Mutating a minibinder against transcription elongation factor GreAB

The target is transcription elongation factor GreAB from Opitutae.

Target sequence: MDKALILQKIIESLEADLDQATAAARDSADSATHEESRSEGKYDTRGLETSYLASGQAQHALELRETLAATRAFAPPKFESASPVAIGALVQTLSTQGRELFFVSPASGGMDIQTTDGQTLTVISPKSPIGRELIGSKAGDRISAGGGKTVIRVS

Starting binder sequence: SDDDEEDEELVRRIMREVRRIIRFSPSLYIILSRNFRILYRRARGNPRLRRRIRRIMRYMEELYEEFSQY

Computed backbone of the complex, before any changes:
């Protein structure tokens, strides 16, 4: 799978998630107008949806918008077989869990993309524990994430 | 009862929503956990609601542990 296709799939996933997060935040904001009538110490289960969730939903939508903008602007560098992992790298690893495929995002991670051959690509943040270990690694290096992984390929 | 099933469906919906949020932005676990702790305190007279809040909060903690690595 080439990187232009990977980035397009990430953008499409982010766009769908943002639409959903925006709708959810709007629904919670609309529901919050009723929370003011609740007596202290007595709340029902329907109160779970209101302002207690809404601020998290709003922040989530903001982070999606920021990530989408960063991904749209990103131009990944070229990687050769000996290149160290950097932002924009596609990284294959091998562990006792098998082969895994990662993409180091310019922004947030935490999503899976299905490749055209049915493999799962895990999008990771450069600031995450696994992202910090991968950046600077080369094919042949070991990292400690997940009980140990060997970097097999950087592209 | 119908009310119980409606409440359980709402809990399931909230659990799906917090999964979406925490999977993408694990740091938002802190905001959500703080908010649900406030609701938990205010729900002192409603033990059924308190059990549901604890269930949601335990699920959020599991999500955080799972997704903060990426």
């Amino acid at each position: 799978m080439d990187k232009a296709l990977i980035l397009q799939k990430i953008i499409e996933s982010l766009e769908a998630d943002l639409d959903q997060a925006t709708a959810a935040a709007r629904d919670s904001a609309d529901s919050a107008t009723h929370e003011e009538s609740r007596s202290e110490g007595k709340y029902d289960t329907r109160g779970l949806e209101t302002s207690y969730l809404a601020s998290g939903q709003a922040q989530h939508a903001l982070e999606l918008r920021e990530t989408l903008a960063a991904t749209r602007a990103f131009a990944p560098p070229k990687f050769e077989s000996a290149s160290p992992v950097a932002i924009g790298a596609l990284v294959q690893t091998l562990s006792t869990q098998g082969r895994e495929l990662f993409f180091v995002s310019p922004a947030s991670g935490g999503m899976d993309i299905q490749t055209t051959d049915g493999q799962t690509l895990t999008v990771i943040s450069p600031k995450s524990p696994i992202g910090r270990e991968l950046i600077g690694s080369k094919a042949g290096d070991r990292i400690s994430a997940g009980g140990g992984k060997t970097v097999i390929r950087v592209s | 009862s119908d009310d119980d099933e409606e409440d359980e469906e709402l809990v399931r919906r909230i659990m799906r929503e917090v999964r979406r949020i925490i999977r993408f932005s694990p740091s938002l676990y802190i905001i959500l956990s703080r908010n649900f702790r406030i609701l938990y305190r205010r729900a002192r007279g409603n033990p059924r609601l308190r059990r549901r809040i604890r269930r949601i909060m335990r699920y959020m903690e599991e999500l955080y542990e799972e997704f903060s690595q990426y």

All structures, and all gains, losses or ties in binding, are computed rather than measured.

The first mutant, R13V in the binder's first helix, is predicted to bind more weakly than the starting design. Arg13 lies against the target's Glu49 and forms a salt bridge with it, whereas valine makes no lasting contact. Losing both the reach and the positive charge probably accounts for the drop, and the starting sequence remains the working design.

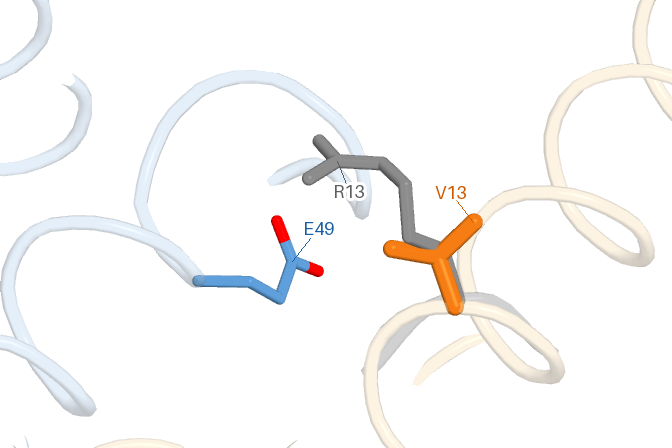
R13V beside the target's Glu49, with the old side chain in gray, the new one in orange and the target residue in blue. Each close-up shows one of several predicted models, with close polar atoms joined by dashes; the text counts only contacts that most of the models share.

L39Q, in the second helix, is predicted to bind far more weakly. Leu39 rests on the target's Tyr43, Leu48 and Tyr52, and with glutamine there the binder cannot be placed reliably. The likely problem is a polar amide on a largely hydrophobic patch, so leucine stays.

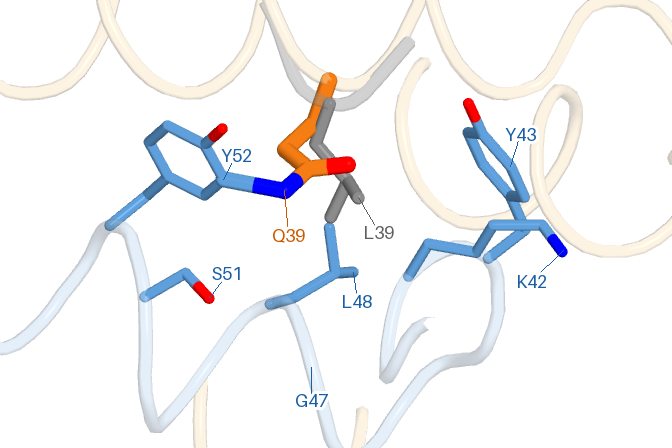
L39Q among target residues including Tyr43, Leu48 and Tyr52.

In the same helix, L32H also gives a mutant expected to bind much more weakly. The binder's Leu32 meets the target's Leu53, while the histidine version has no dependable bound arrangement. A flat, polar ring may be a poor replacement in this aliphatic contact.

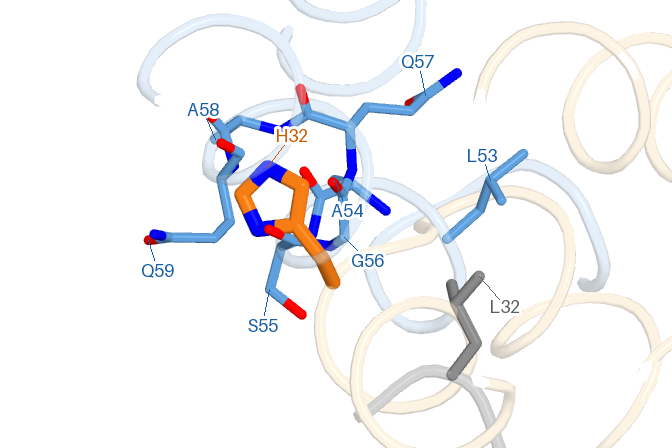
L32H, overlaid on the earlier design's pose, beside the target stretch from Leu53 to Gln59.

With S25N, in the loop after the first helix, the design is predicted to bind far more weakly. Ser25 hydrogen bonds to the target's Glu63. Asparagine can donate hydrogen bonds too, yet no convincing complex emerges, which suggests that serine's small size or its effect on the loop's shape matters.

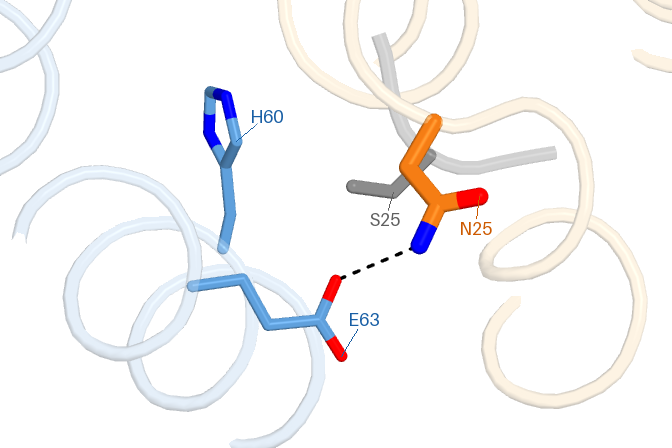
S25N near the target's His60 and Glu63.

I14M/E17K/I21V/L28K, spanning the first two helices, is computed to bind much more weakly. The binder's Lys17 forms a salt bridge with the target's Glu49 but gives up the contacts Glu17 had with Leu53 and Gln57. Lys28 trades packing against the target's Gln59 and His60 for a salt bridge with Glu63. Met14 touches more of the target than isoleucine does, and Val21 touches less. The new charge pairs apparently fail to repay the lost packing and hydrogen bonds, though no single mutation can be blamed.

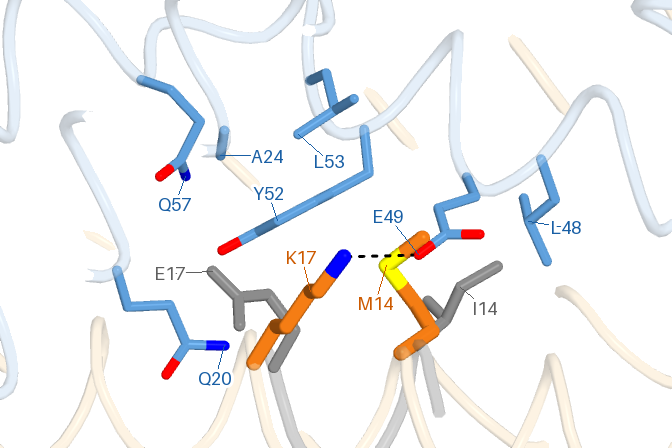
E17K and I14M with target residues including Leu48, Glu49, Tyr52, Leu53 and Gln57.

N46Y, in the loop after the second helix, leaves predicted binding about the same. Asn46 hydrogen bonds to the backbone of the target's Tyr43, and the new ring leans on that residue instead. The exchange looks roughly even, and the working design keeps asparagine.

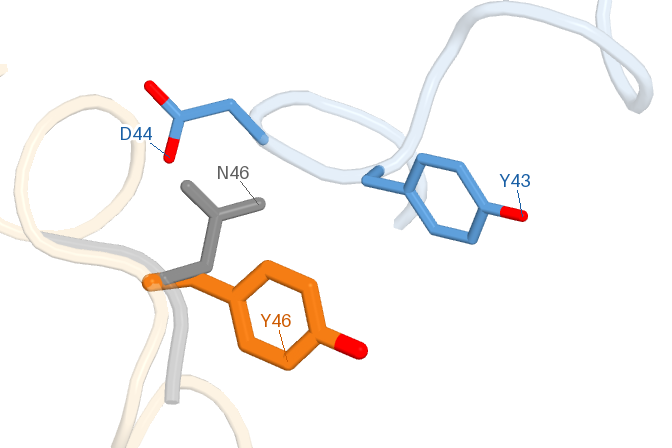
N46Y by the target's Tyr43 and Asp44, with the old binder overlaid on the new pose.

The mutant I31L, in the second helix, is predicted to bind more tightly. Either side chain only grazes the target's Ser55 and Gly56, and elsewhere the binder's Leu49 loses contact with the target's Tyr43. These contacts do not explain the gain. I31L is carried forward in the working design.

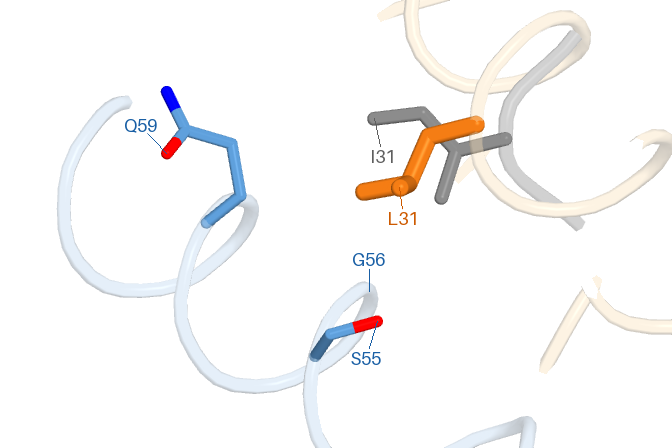
I31L facing the target's Ser55, Gly56 and Gln59.

E17D/L31K/L39Y/Y70F, which alters the first two helices and the C-terminus, is expected to bind more weakly than the new working design. The binder's Asp17 keeps the hydrogen bond to the target's Gln57 but sits near the like charge of Glu49, and the binder's Arg13 similarly approaches the target's Arg46. Lys31 hardly engages, Tyr39 broadens its contacts, and Phe70 preserves the terminal ones. Repulsion is a plausible cost, but the mutations are not separated here, and none is kept.

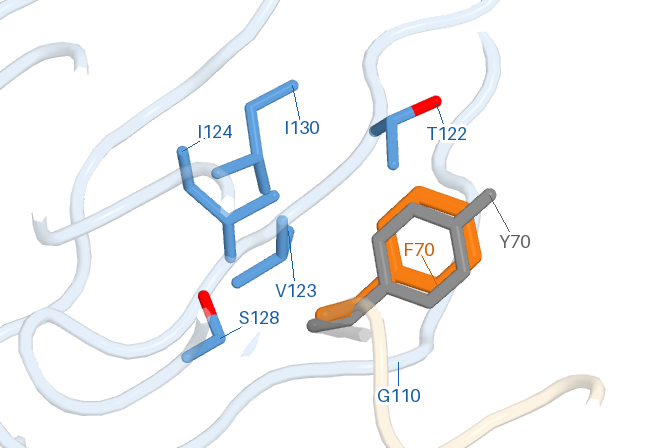
Y70F with target residues including Thr122, Ile124, Ser128 and Ile130.

Back in the first loop, S25M is predicted to bind far more weakly. Methionine lacks the hydroxyl that Ser25 offers the target's Glu63, and the mutant finds no trustworthy placement. Taken with S25N, this hints that the position tolerates larger side chains poorly, polar or not.

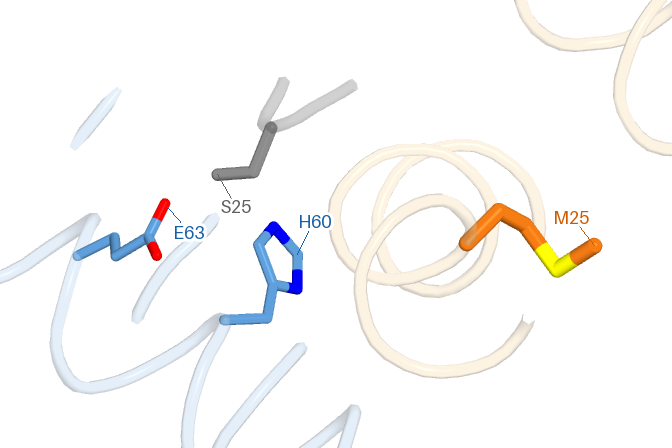
S25M, superposed on the earlier design's pose, near the target's His60 and Glu63.

The charge reversal R42E, in the second helix, is modelled as binding more weakly. In the working design Arg42 hydrogen bonds to the target's Tyr52, while glutamate lies against its Tyr43 instead. The lost bond may contribute, as may an extra negative charge near a target segment carrying Asp44 and Glu49. Arginine stays.

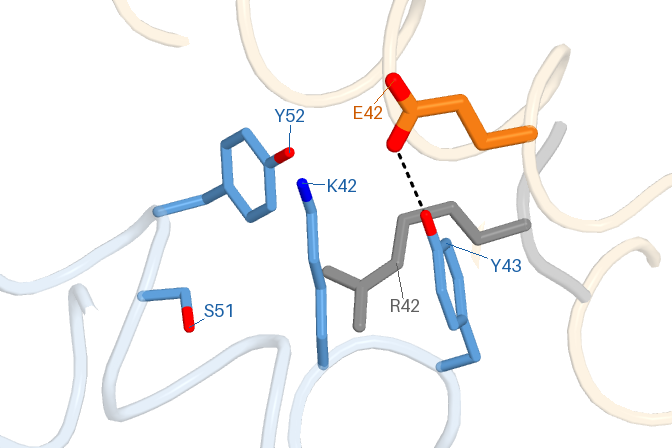
R42E with the target's Lys42, Tyr43, Ser51 and Tyr52.

L10H, in the first helix, is predicted to bind more tightly. Leu10 simply touches the target's Thr45 and Glu49. Histidine fits against its Arg46 and Glu49, hydrogen bonding to the Arg46 backbone and to Glu49, and the binder's Asp7 gains a salt bridge with that same arginine. A ring that both packs and hydrogen bonds seems better suited to this charged surface than a hydrocarbon. L10H joins I31L in the working design.

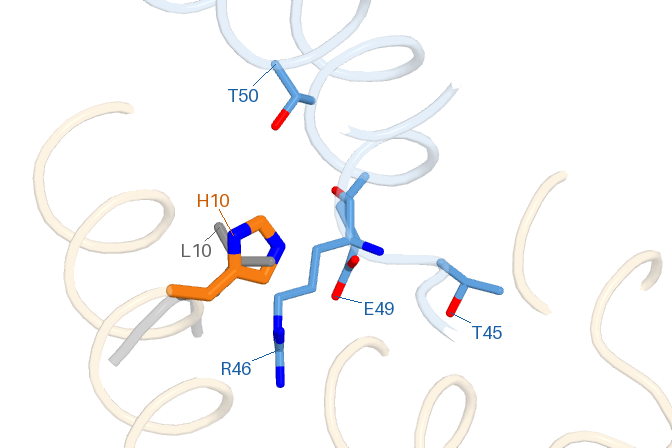
L10H against the target's Thr45, Arg46, Glu49 and Thr50.

With R20F/F24T/L49A/I53V, in the first and third helices, the binder is expected to bind more tightly. Where Arg20 only brushes the target, Phe20 lies across its Asp17, Gln20, Ala21 and His60. Thr24 gives up the broad packing of Phe24, including the target's Leu14 and Leu64, for a hydrogen bond to His60. In the third helix, Ala49 withdraws from the target's Glu49 and Val53 comes into contact with it.

Moving the aromatic ring by a helical turn may be what helps, but the credit belongs to the set. The binder's Ser25 also loses its bond to the target's Glu63, so that bond appears dispensable here. All four mutations enter the working design.

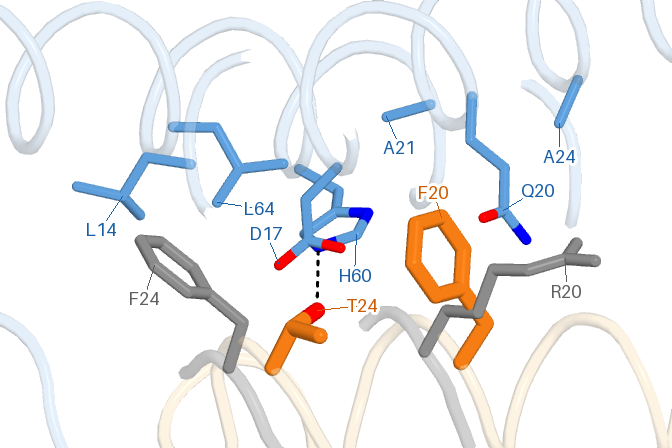
F24T and R20F with target residues including Leu14, Asp17, Gln20, Ala21 and His60.

E6A/H10R/T24H/R42I, in the first two helices, is predicted to bind more weakly. The binder's Arg10 gains salt bridges to the target's Glu35 and Glu49, but those from binder positions 6 and 7 to the target's Arg46 disappear. His24 replaces the hydrogen bond to the target's His60 with packing, and Ile42 no longer reaches the target's Leu48. Together the losses seem to outweigh the gains, and the set is dropped.

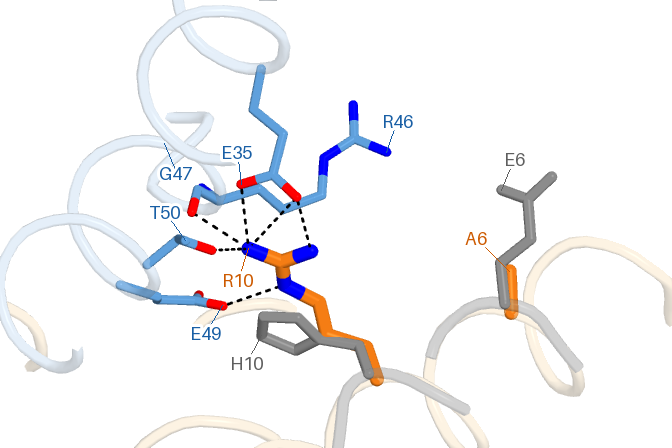
H10R and E6A near target residues including Glu35, Arg46 and Glu49.

For R42K, in the second helix, computed binding is essentially unchanged. Arg42 now rests on the target's Thr45 and Leu48, which lysine only skims. Set beside R42E, this suggests that charge matters more here than exact packing. The working design retains arginine.

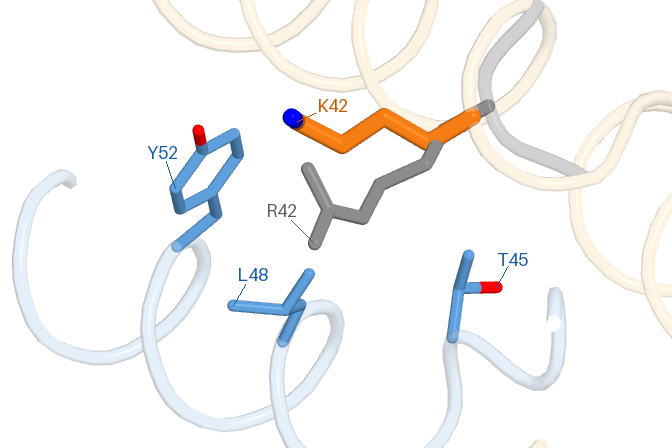
R42K beside the target's Thr45, Leu48 and Tyr52.

At the C-terminus, Y70L is predicted to bind about as tightly as the working design. Leucine still contacts the target's Thr122 and Ile124, exchanges Ile130 for Gly110, and keeps the backbone hydrogen bonds to Ser125 and Ser128. Those bonds need no aromatic ring, which probably explains the tolerance. Tyrosine remains.

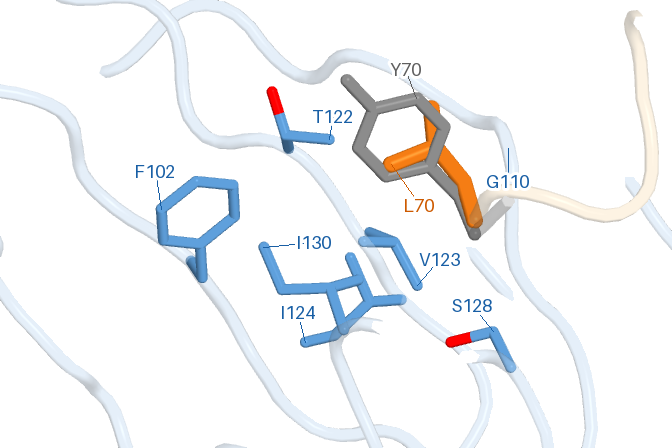
Y70L among target residues including Gly110, Thr122, Ile124 and Ile130.

I21N/N35V/R42T/Y70Q, in the first two helices and at the C-terminus, is expected to bind far more weakly. In the working design, Ile21 contacts the target's Gln57 and His60, Asn35 its Tyr52, Arg42 its Thr45 and Leu48, and Tyr70 the patch around its Ile124. The mutant yields no reliable complex to compare. Amides at packing positions 21 and 70 are reasonable suspects, but any of the four could contribute, and none is adopted.

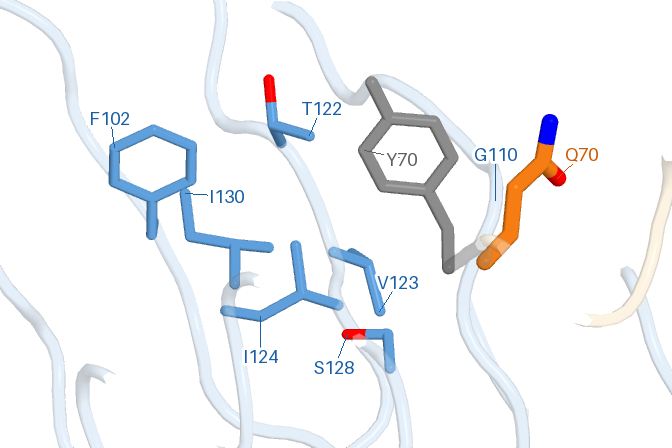
Y70Q with target residues including Phe102, Thr122, Ile124 and Ile130.

I14Y, in the first helix, makes no clear difference to predicted binding. Ile14 touches the target's Glu49, and tyrosine extends to its Leu53 and hydrogen bonds to the backbone of both. However, the binder's Glu6, Phe36 and Asn46 each lose an interaction with the target, which may cancel the local gain. Isoleucine is retained.

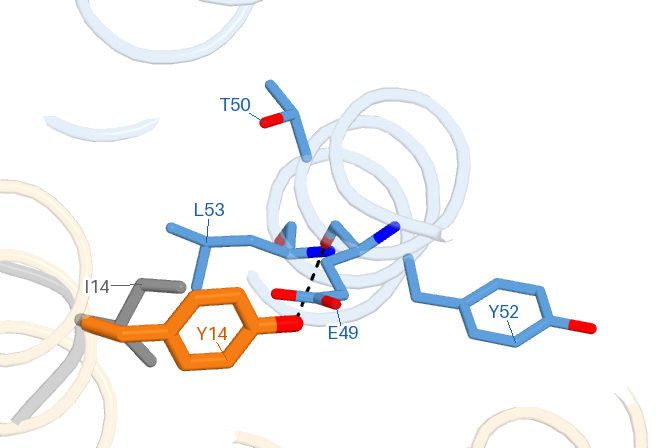
I14Y beside the target's Glu49, Thr50, Tyr52 and Leu53.

The best design overall carries L10H/R20F/F24T/I31L/L49A/I53V. It is predicted to bind far more tightly than the start, and its interface is modelled with confidence.

Final binder sequence: SDDDEEDEEHVRRIMREVRFIIRTSPSLYILLSRNFRILYRRARGNPRARRRVRRIMRYMEELYEEFSQY

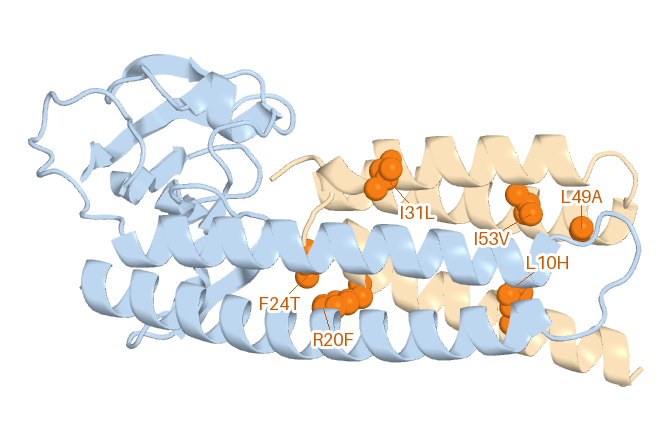
The whole final complex, with the target in pale blue, the binder in pale orange and side chains that differ from the start as orange spheres.

Against this target, the predictions favor a first helix that begins with polar contacts: acidic residues at binder positions 6 and 7 for the target's Arg46, histidine at 10 for its Arg46 and Glu49, and arginine over valine at 13. Further along, the favored arrangement has the binder's Glu17 bonded to the target's Gln57, with Phe20, Ile21, Thr24 and Leu28 gathered around the target's His60. Support for those residues comes only from combined mutations.

In the second helix, the predictions favor leucine at 31, 32 and 39, the last against the target's Leu48 and Tyr52, and a positive side chain at 42. Binder position 70 appears to need its backbone bonds to the target's Ser125 and Ser128 plus a side chain that can pack, with tyrosine and leucine serving about equally.

The changes to avoid, by these predictions, are polar replacements at binder positions 32 and 39, larger residues in place of Ser25, a negative charge at 42, and new salt bridges that come at the expense of existing packing and hydrogen bonds.